Editing a nanobody against a Terriglobus metal-sulfur cluster assembly factor

The target, a metal-sulfur cluster assembly factor from Terriglobus: MLSEAEVLEALRVCYDPELRVNIVDMGRVQSVHVAVDTEAPGNDRRVKVTVDLLPREEQQDAMLSALITNRLLGIYQISRTTVNLLEEPAWSPERMSDAARRELSKQRGLIQLGN

The starting nanobody, numbered sequentially rather than by an antibody scheme: QVQLQESGGGLVQAGGSLRLSCAASGSISPNNVMGWYRQAPGKEREFVAGITNTGYTDYADSVKGRFTISRDNAKNTVYLQMNSLKPEDTAVYYCAVHLFRKTKGGGVTKRIEPYWGQGTQVTVSS

Modelled complex:
Amino acid sequence: MLSEAEVLEALRVCYDPELRVNIVDMGRVQSVHVAVDTEAPGNDRRVKVTVDLLPREEQQDAMLSALITNRLLGIYQISRTTVNLLEEPAWSPERMSDAARRELSKQRGLIQLGN
Amino acid sequence: QVQLQESGGGLVQAGGSLRLSCAASGSISPNNVMGWYRQAPGKEREFVAGITNTGYTDYADSVKGRFTISRDNAKNTVYLQMNSLKPEDTAVYYCAVHLFRKTKGGGVTKRIEPYWGQGTQVTVSS
Repeated sequence: MLSEAEVLEALRVCYDPELRVNIVDMGRVQSVHVAVDTEAPGNDRRVKVTVDLLPREEQQDAMLSALITNRLLGIYQISRTTVNLLEEPAWSPERMSDAARRELSKQRGLIQLGN
Repeated sequence: QVQLQESGGGLVQAGGSLRLSCAASGSISPNNVMGWYRQAPGKEREFVAGITNTGYTDYADSVKGRFTISRDNAKNTVYLQMNSLKPEDTAVYYCAVHLFRKTKGGGVTKRIEPYWGQGTQVTVSS
């Protein structure tokens, strides 16, 4: 059965539209929940997936939610997807992993011309 | 409910251009994201471009600078201008609209519901 860790890994190809850092390392994903979809017709081991996102910015959150939905649609074990935008807490930079911080530094051009 | 009508696909030589259109009809909430996705044979469906109702856009890296997404909110129609087409752009192109629904309580403000078109074939010959 598809695991929550496997779903979370699949989300690493989803990038924040503004910062261009993957949403997992950015700390945007509060939780992933995977449950057997007992209402799905056909094959066993189909699952329904819920992704809870920390809010950041309305337009960015809208685009990101669409990207997540599309990414998960391509996984054949998933029969249903729900993306929830949480009321709180708001995302903050303290949630970023070290990998996300390195990626952001590369994009901001912190490598000075005098290198 | 929501229906999506795609048009503009076809066969074109490498370096050429196509313009895709997709009109959405039915119960379209004001807060939405329209976009284009594509699926080549043997590949997963991938994001191409998206646009919010306020005009905020995003593009896949593989199409930046070549493709332009736009929309006409009065017509609930999204467009994809595809320039400098390459054989690797060959795919079925799908229009999508993602509607936001406000929720009542439970610590969640919005949920996202996707709707898809039937797809239109784009073939780029070398």

All structures and outcomes here are computed, with nothing measured in the lab.

Trial 1 is N31K+G50W. Binder Asn31, in CDR1, hydrogen-bonds to target Glu58, and Gly50, in CDR2, grazes target Met63. The variant is predicted to stick less well than the starting design. Lys31 forms a salt bridge with target Glu57, but Trp50 finds no steady partner, and binder Phe47 leaves target Leu67. The new charge pair apparently fails to offset the disturbed packing.

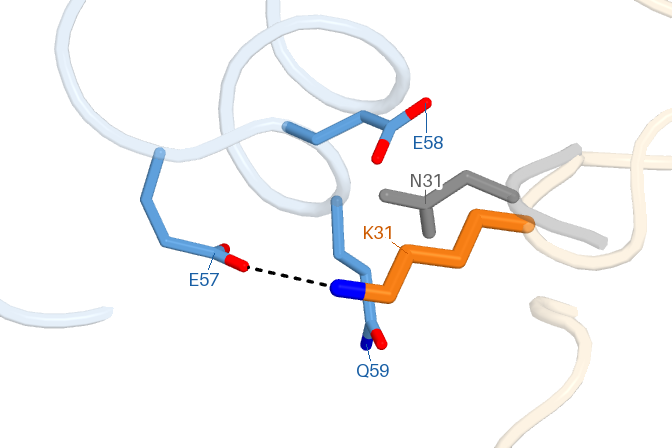
N31K (old side chain gray, new orange) with target Glu57, Glu58 and Gln59 (blue), the old binder overlaid on the new pose. In every panel, a dashed line is a polar contact in that particular model; some don't hold up in repeat predictions, and the text doesn't count them.

Trial 2 is G50Y+T52I+G107A+R111L. Near Gly50, binder Thr52 hydrogen-bonds to target Gln59. In CDR3, Gly107 makes a backbone bond with target Glu87, while Arg111 lies against target Thr82 and bonds to Asn84. When binding is assessed, the prediction is far weaker. No reliable pose emerges, though losing two polar side chains may contribute.

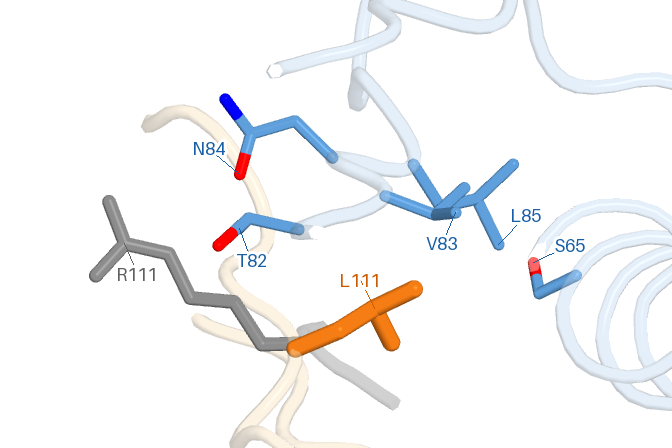
R111L with target Thr82, Val83 and Asn84.

Trial 3 is F100V+K102R, both in CDR3. Binder Phe100 rests on target Ala62, and Lys102 has no lasting contact. Given these edits, predicted binding rises, and the variant becomes the current lead. Val100 only brushes Ala62 and Arg102 remains unpartnered, but binder His98 gains a hydrogen bond to target Thr69. The smaller valine may let the loop settle against the target helix, although neither edit is tested alone.

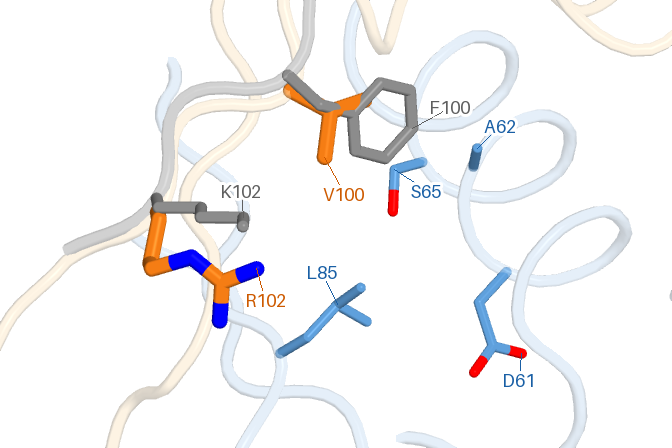
F100V+K102R with target Asp61, Ala62, Ser65 and Leu85.

Trial 4 is V33I+Y56F+G107I+E113Q. Binder Val33 sits on target Ala62, Met63 and Ala66, and Tyr56 covers target Gln59, Gln60 and Met63. Gly107 bonds to target Glu87, while Glu113 skims target Thr81 and Thr82. This binder is expected to stick far worse than the current lead. It has no dependable pose, so contacts cannot identify the cause.

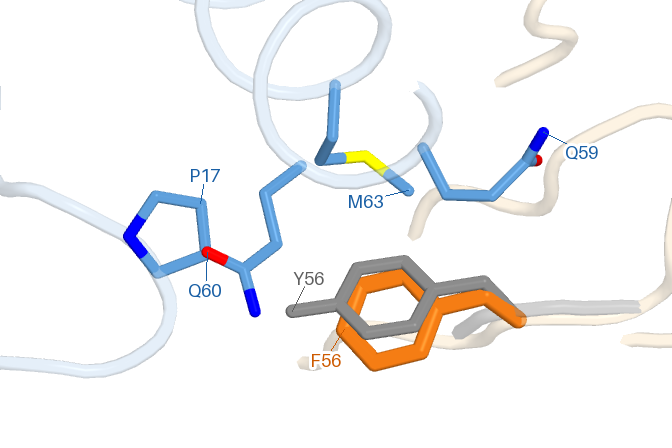
Y56F overlaid on the earlier pose, with target Pro17, Gln59, Gln60 and Met63.

Trial 5 is T52Y+Y56F+V108Y+R111M. Binder Thr52 and Tyr56 meet the target helix at Gln59, while Val108 and Arg111 meet a target strand at Asn84. Modelled binding is far weaker than the current lead's. The nanobody docks differently, with Tyr52 on target Ala66, Phe56 on target Pro17, Met63 and Leu67, and Tyr108 and Met111 making only glancing contact. Hydrophobic packing seems a poor substitute for the lost hydrogen bonds.

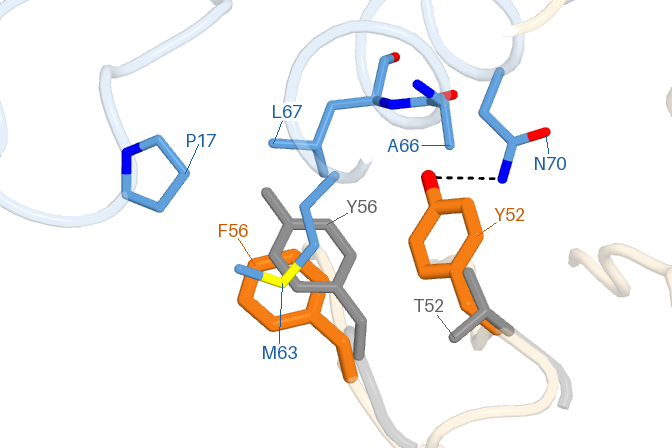
T52Y+Y56F with target Met63, Ala66 and Leu67, the old binder overlaid on the new pose.

Trial 6 is G50K+D58S+T109R+I112V. Binder Gly50 and Asp58 border target Met63. Thr109 and Ile112 pair with the target strand, backbone to backbone, at Leu85 and Val83 respectively. Predicted binding drops steeply. The complex cannot be placed with confidence; one possibility is that a long, charged lysine fits badly beside the nonpolar Met63.

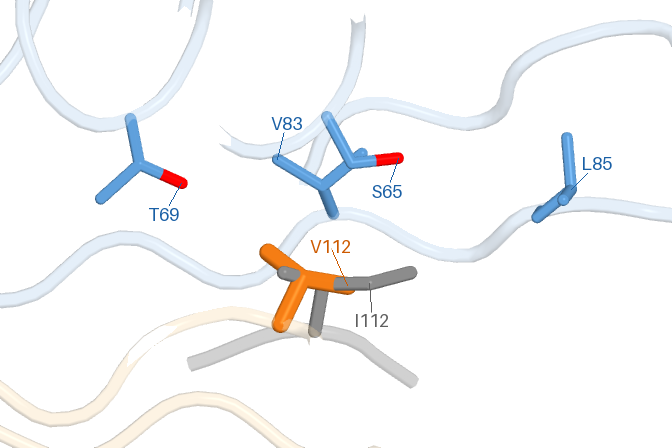
I112V with target Ser65, Thr69, Val83 and Leu85.

Trial 7 is G50E+Y56E, in CDR2. Binder Gly50 just reaches target Met63, and Tyr56 lies across target Gln59, Gln60 and Met63. The variant is predicted to hold on far less well than the current lead. No convincing pose results. Two carboxylates would be costly to bury near methionine, and an aromatic surface is lost too.

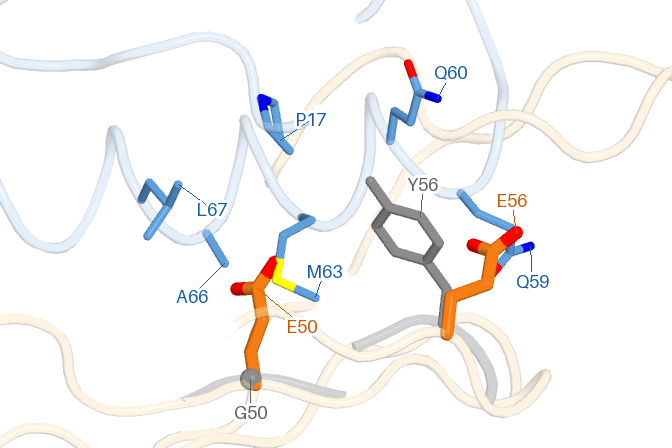
G50E+Y56E overlaid on the earlier pose, with target Gln59, Gln60 and Met63.

Trial 8 is V33Y+T52Y+G107Y+E113Q. Binder Val33 and Thr52 touch the target helix, Gly107 bonds to target Glu87, and Glu113 lightly meets the target strand. Assessed against the current lead, computed binding is far weaker. The pose is unresolved, plausibly because three tyrosines crowd places that held small residues.

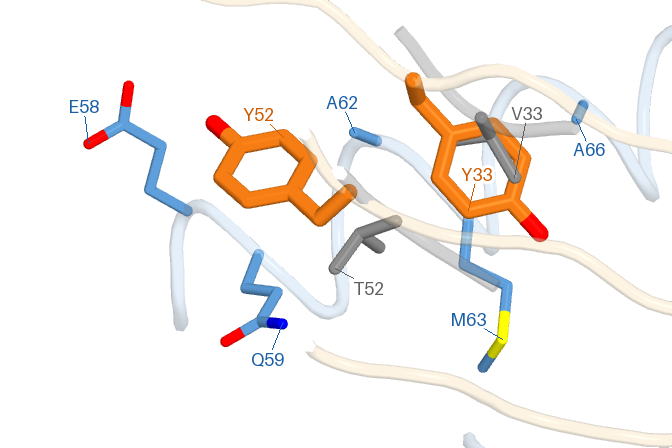
V33Y+T52Y with target Gln59, Ala62, Met63 and Ala66.

Trial 9 is Y56S+D58A. Binder Tyr56 and Asp58 both press on target Met63, with the tyrosine also covering Gln59 and Gln60. Predicted binding drops. Ala58 still packs against Met63, whereas Ser56 hardly reaches it and leaves both glutamines. The missing ring is therefore the likelier cause.

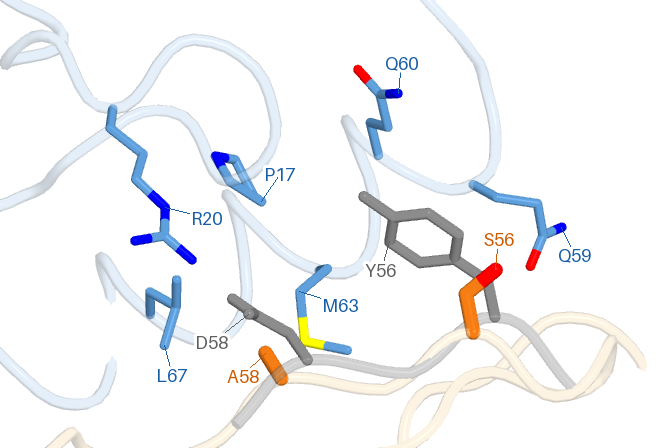
Y56S+D58A with target Gln59, Gln60 and Met63.

Trial 10 is T54Q+I112Y. Binder Thr54 hydrogen-bonds to target Gln59, and Ile112 nestles against target Ser65, Val83 and Leu85. The variant is expected to stick less well than the current lead. Gln54 keeps the hydrogen bond, and Tyr112 keeps the backbone bond to Val83 while trading Leu85 for target Ala62. Such similar contacts do not readily explain the decline.

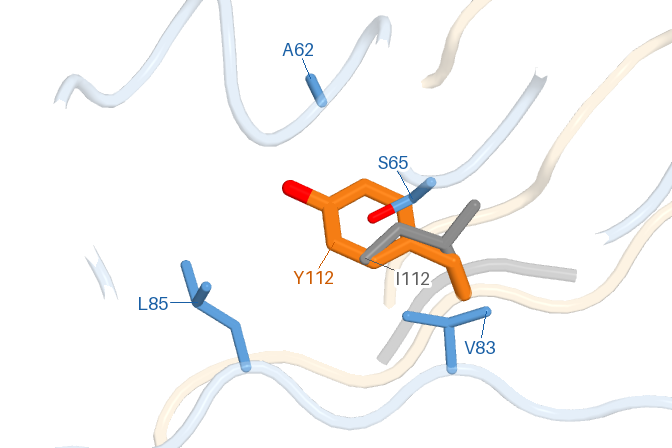
I112Y with target Ala62, Ser65, Val83 and Leu85.

Trial 11 is V108E+R111T. Binder Val108 leans on target Asn84, and Arg111 bonds to that residue while lying on target Thr82. Binding is assessed as far weaker in the prediction. Glu108 takes over the backbone bond to target Glu87 from Gly107, Thr109 loses its bonds to target Leu85, and Thr111 scarcely reaches the strand. CDR3 appears to slip along the strand, leaving two acidic residues together.

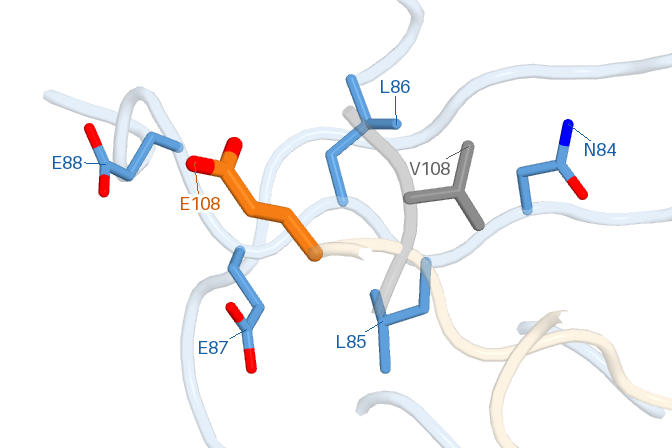
V108E with target Asn84, Leu85 and Glu87.

Trial 12 is T52N+D58G+V100F+E113P. Binder Thr52 bonds to target Gln59 and Asp58 rests on target Met63, while Val100 and Glu113 lightly touch the target helix and strand respectively. Modelled binding falls sharply. In a different pose, Asn52 bonds to target Asn70, Phe100 meets target Leu73, and Gly58 and Pro113 have no steady partners. Contacts at the helix's far end apparently cannot replace those around Gln59.

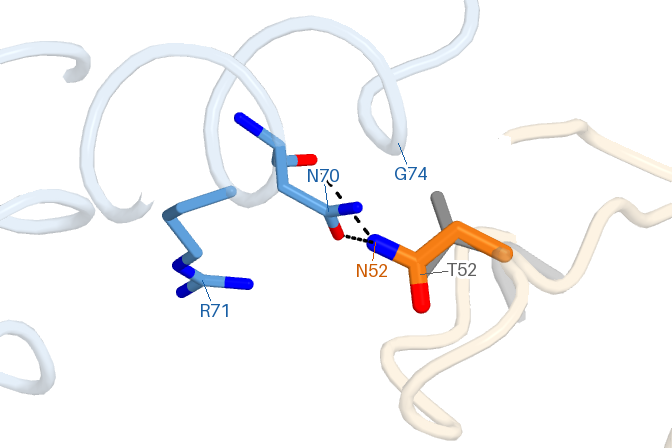
T52N with target Asn70, Arg71 and Gly74, the old binder overlaid on the new pose.

Trial 13 is T52S+N53D+D58N+R111Y. Binder Thr52 and Arg111 hydrogen-bond to target Gln59 and Asn84 respectively, Asp58 touches target Met63, and Asn53 has no regular partner. This binder is predicted to stick far worse than the current lead. Ser52 and Asp53 only graze the helix, Asn58 moves to target Leu67, and Tyr111 retains only target Thr82. Both hydrogen bonds disappear, which probably loosens the hold on helix and strand together.

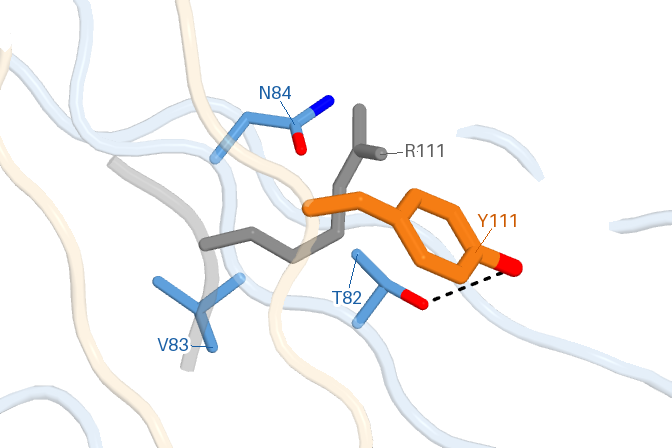
R111Y with target Thr82, Val83 and Asn84.

Trial 14 is T52I+I112G. Binder Thr52 bonds to target Gln59, and Ile112 packs between helix and strand, pairing with target Val83. Computed binding is far weaker than the current lead's. The pose changes, with Ile52 skimming target Met63 and Leu67 and Gly112 out of steady contact. Isoleucine lacks threonine's hydroxyl, so the binder may be giving up two anchors without gaining another.

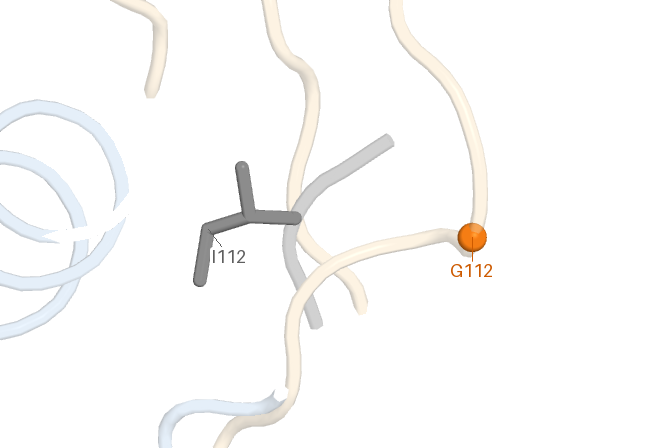
I112G, the old binder overlaid on the new pose, with no target residue near enough to draw.

Trial 15 is V33F+N53S+T54Y+T109F. Binder Val33 lies on target Ala62, Met63 and Ala66, Asn53 is unpartnered, and Thr54 and Thr109 bond to target Gln59 and Leu85 respectively. Predicted binding drops steeply. Phe109 keeps its backbone pairing and Ser53 stays free, but the pose shifts: Phe33 loses Met63, and Tyr54, Thr52 and Tyr56 all lose their grip on Gln59. The new rings at 33 and 54 may push CDR2 off the helix.

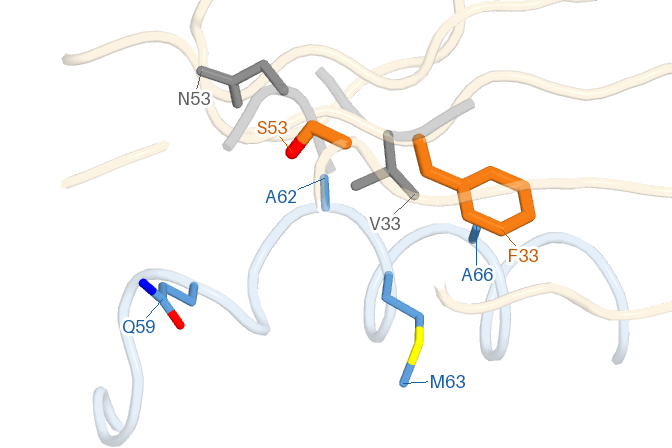
V33F+N53S with target Gln59, Ala62, Met63 and Ala66.

Trial 16 is T52N+G107L+T109V+I112L. Binder Thr52 bonds to target Gln59, while Gly107, Thr109 and Ile112 make backbone bonds to target Glu87, Leu85 and Val83 respectively. The variant is expected to stick far worse than the current lead. Without a trustworthy pose the cause is uncertain, though every edit alters a hydrogen-bonding position.

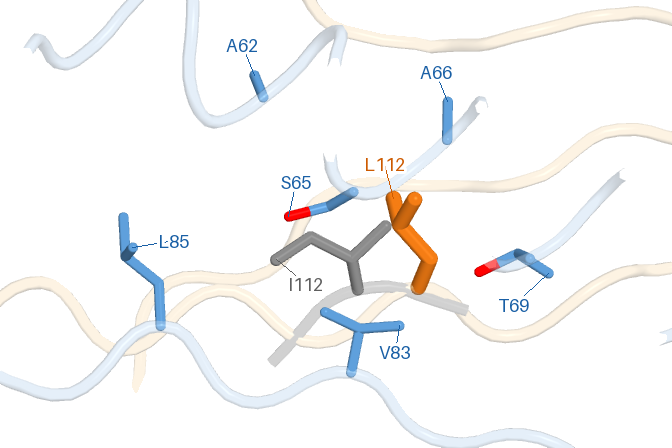
I112L with target Ser65, Val83 and Leu85.

Trial 17 is T54G+T109P+I112S+P114I. Binder Thr54 bonds to target Gln59, Thr109 and Ile112 pair with the target strand, and Pro114 rests on target Thr69. The variant is predicted to bind more strongly and becomes the current lead. The pose shifts. Gly54 bonds to Gln59 through its backbone, and Thr52 now packs on target Gln59 and Met63. Pro109 bonds through its backbone to target Arg80 and rests on Thr82, Ser112 has no steady contact, and Ile114 keeps Thr69.

Proline lacks a backbone NH, so it may disfavor the old pairing and encourage a new one, in which binder Thr103 meets target Leu85 and Glu87. No single edit can be credited.

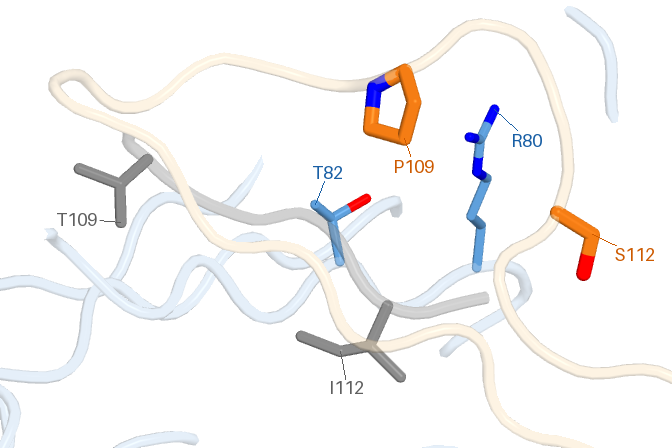
T109P+I112S with target Arg80 and Thr82, the old binder overlaid on the new pose.

Trial 18 is I51V+T103S+G106N+P109N. Binder Ile51 brushes target Met63 and Gly106 skims the target strands. Thr103 pairs with target Leu85 and Glu87, and Pro109 holds target Arg80 and Thr82. Predicted binding falls far below the current lead's. Val51 changes little, but the pose shifts, Ser103 and Asn106 lack steady contacts, and Gly54 loses target Gln59. Asn109 returns to Leu85, as threonine did, supporting the idea that proline helps set the loop's alignment.

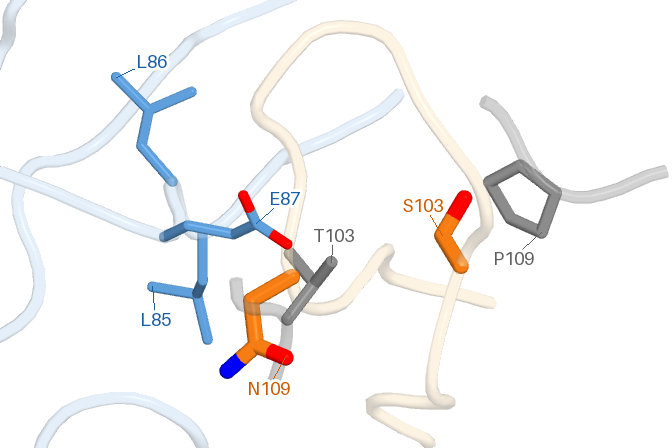
T103S+P109N with target Leu85, Leu86 and Glu87, the old binder overlaid on the new pose.

The best design carries F100V+K102R and T54G+T109P+I112S+P114I, and is predicted to bind far better than the start: QVQLQESGGGLVQAGGSLRLSCAASGSISPNNVMGWYRQAPGKEREFVAGITNGGYTDYADSVKGRFTISRDNAKNTVYLQMNSLKPEDTAVYYCAVHLVRRTKGGGVPKRSEIYWGQGTQVTVSS

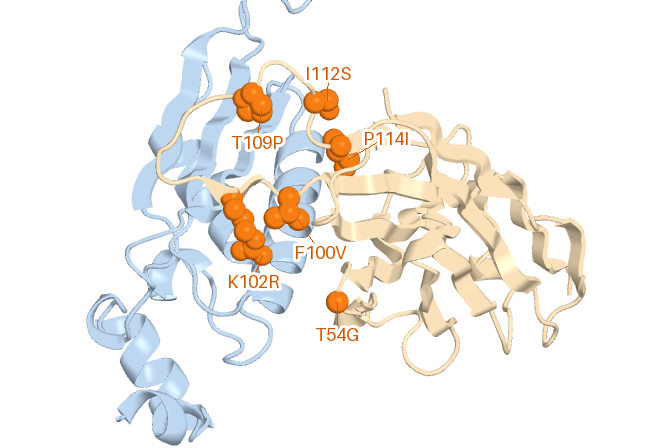
The final complex, target pale blue and binder pale orange, with side chains changed from the start as orange spheres.

On the target helix, the predictions favor a close fit: compact valines at binder positions 33 and 100 against Ala62, Thr52 and the Gly54 backbone bonding to Gln59, and the Tyr56 ring over Pro17, Gln59, Gln60 and Met63. Binder Asp58 also touches Met63. Further along, binder His98 and Ile114 pack on target Thr69, while framework Phe47 and Tyr37 cover target Leu67 and Asn70.

On the target strand, they favor a CDR3 that supplies backbone hydrogen bonds. Binder Arg101 and Thr103 pair with target Leu85, Thr103 also with Glu87, and Gly107 bonds to target Asn84. Pro109 and Arg111 reach target Arg80, and Glu113 bonds to the backbone of target Val83. Binder Arg102 packs on Leu85 and bonds to the backbone of target Glu58.

The predictions disfavor bulky or charged replacements for binder Gly50, larger residues at 33 and 107, and replacing Thr52, Tyr56 or Arg111. These changes always came with other edits, so each warning is an inference. Old strand contacts can be given up, but that is favored here only when the loop gains a new pairing and CDR2 keeps its hold on target Gln59.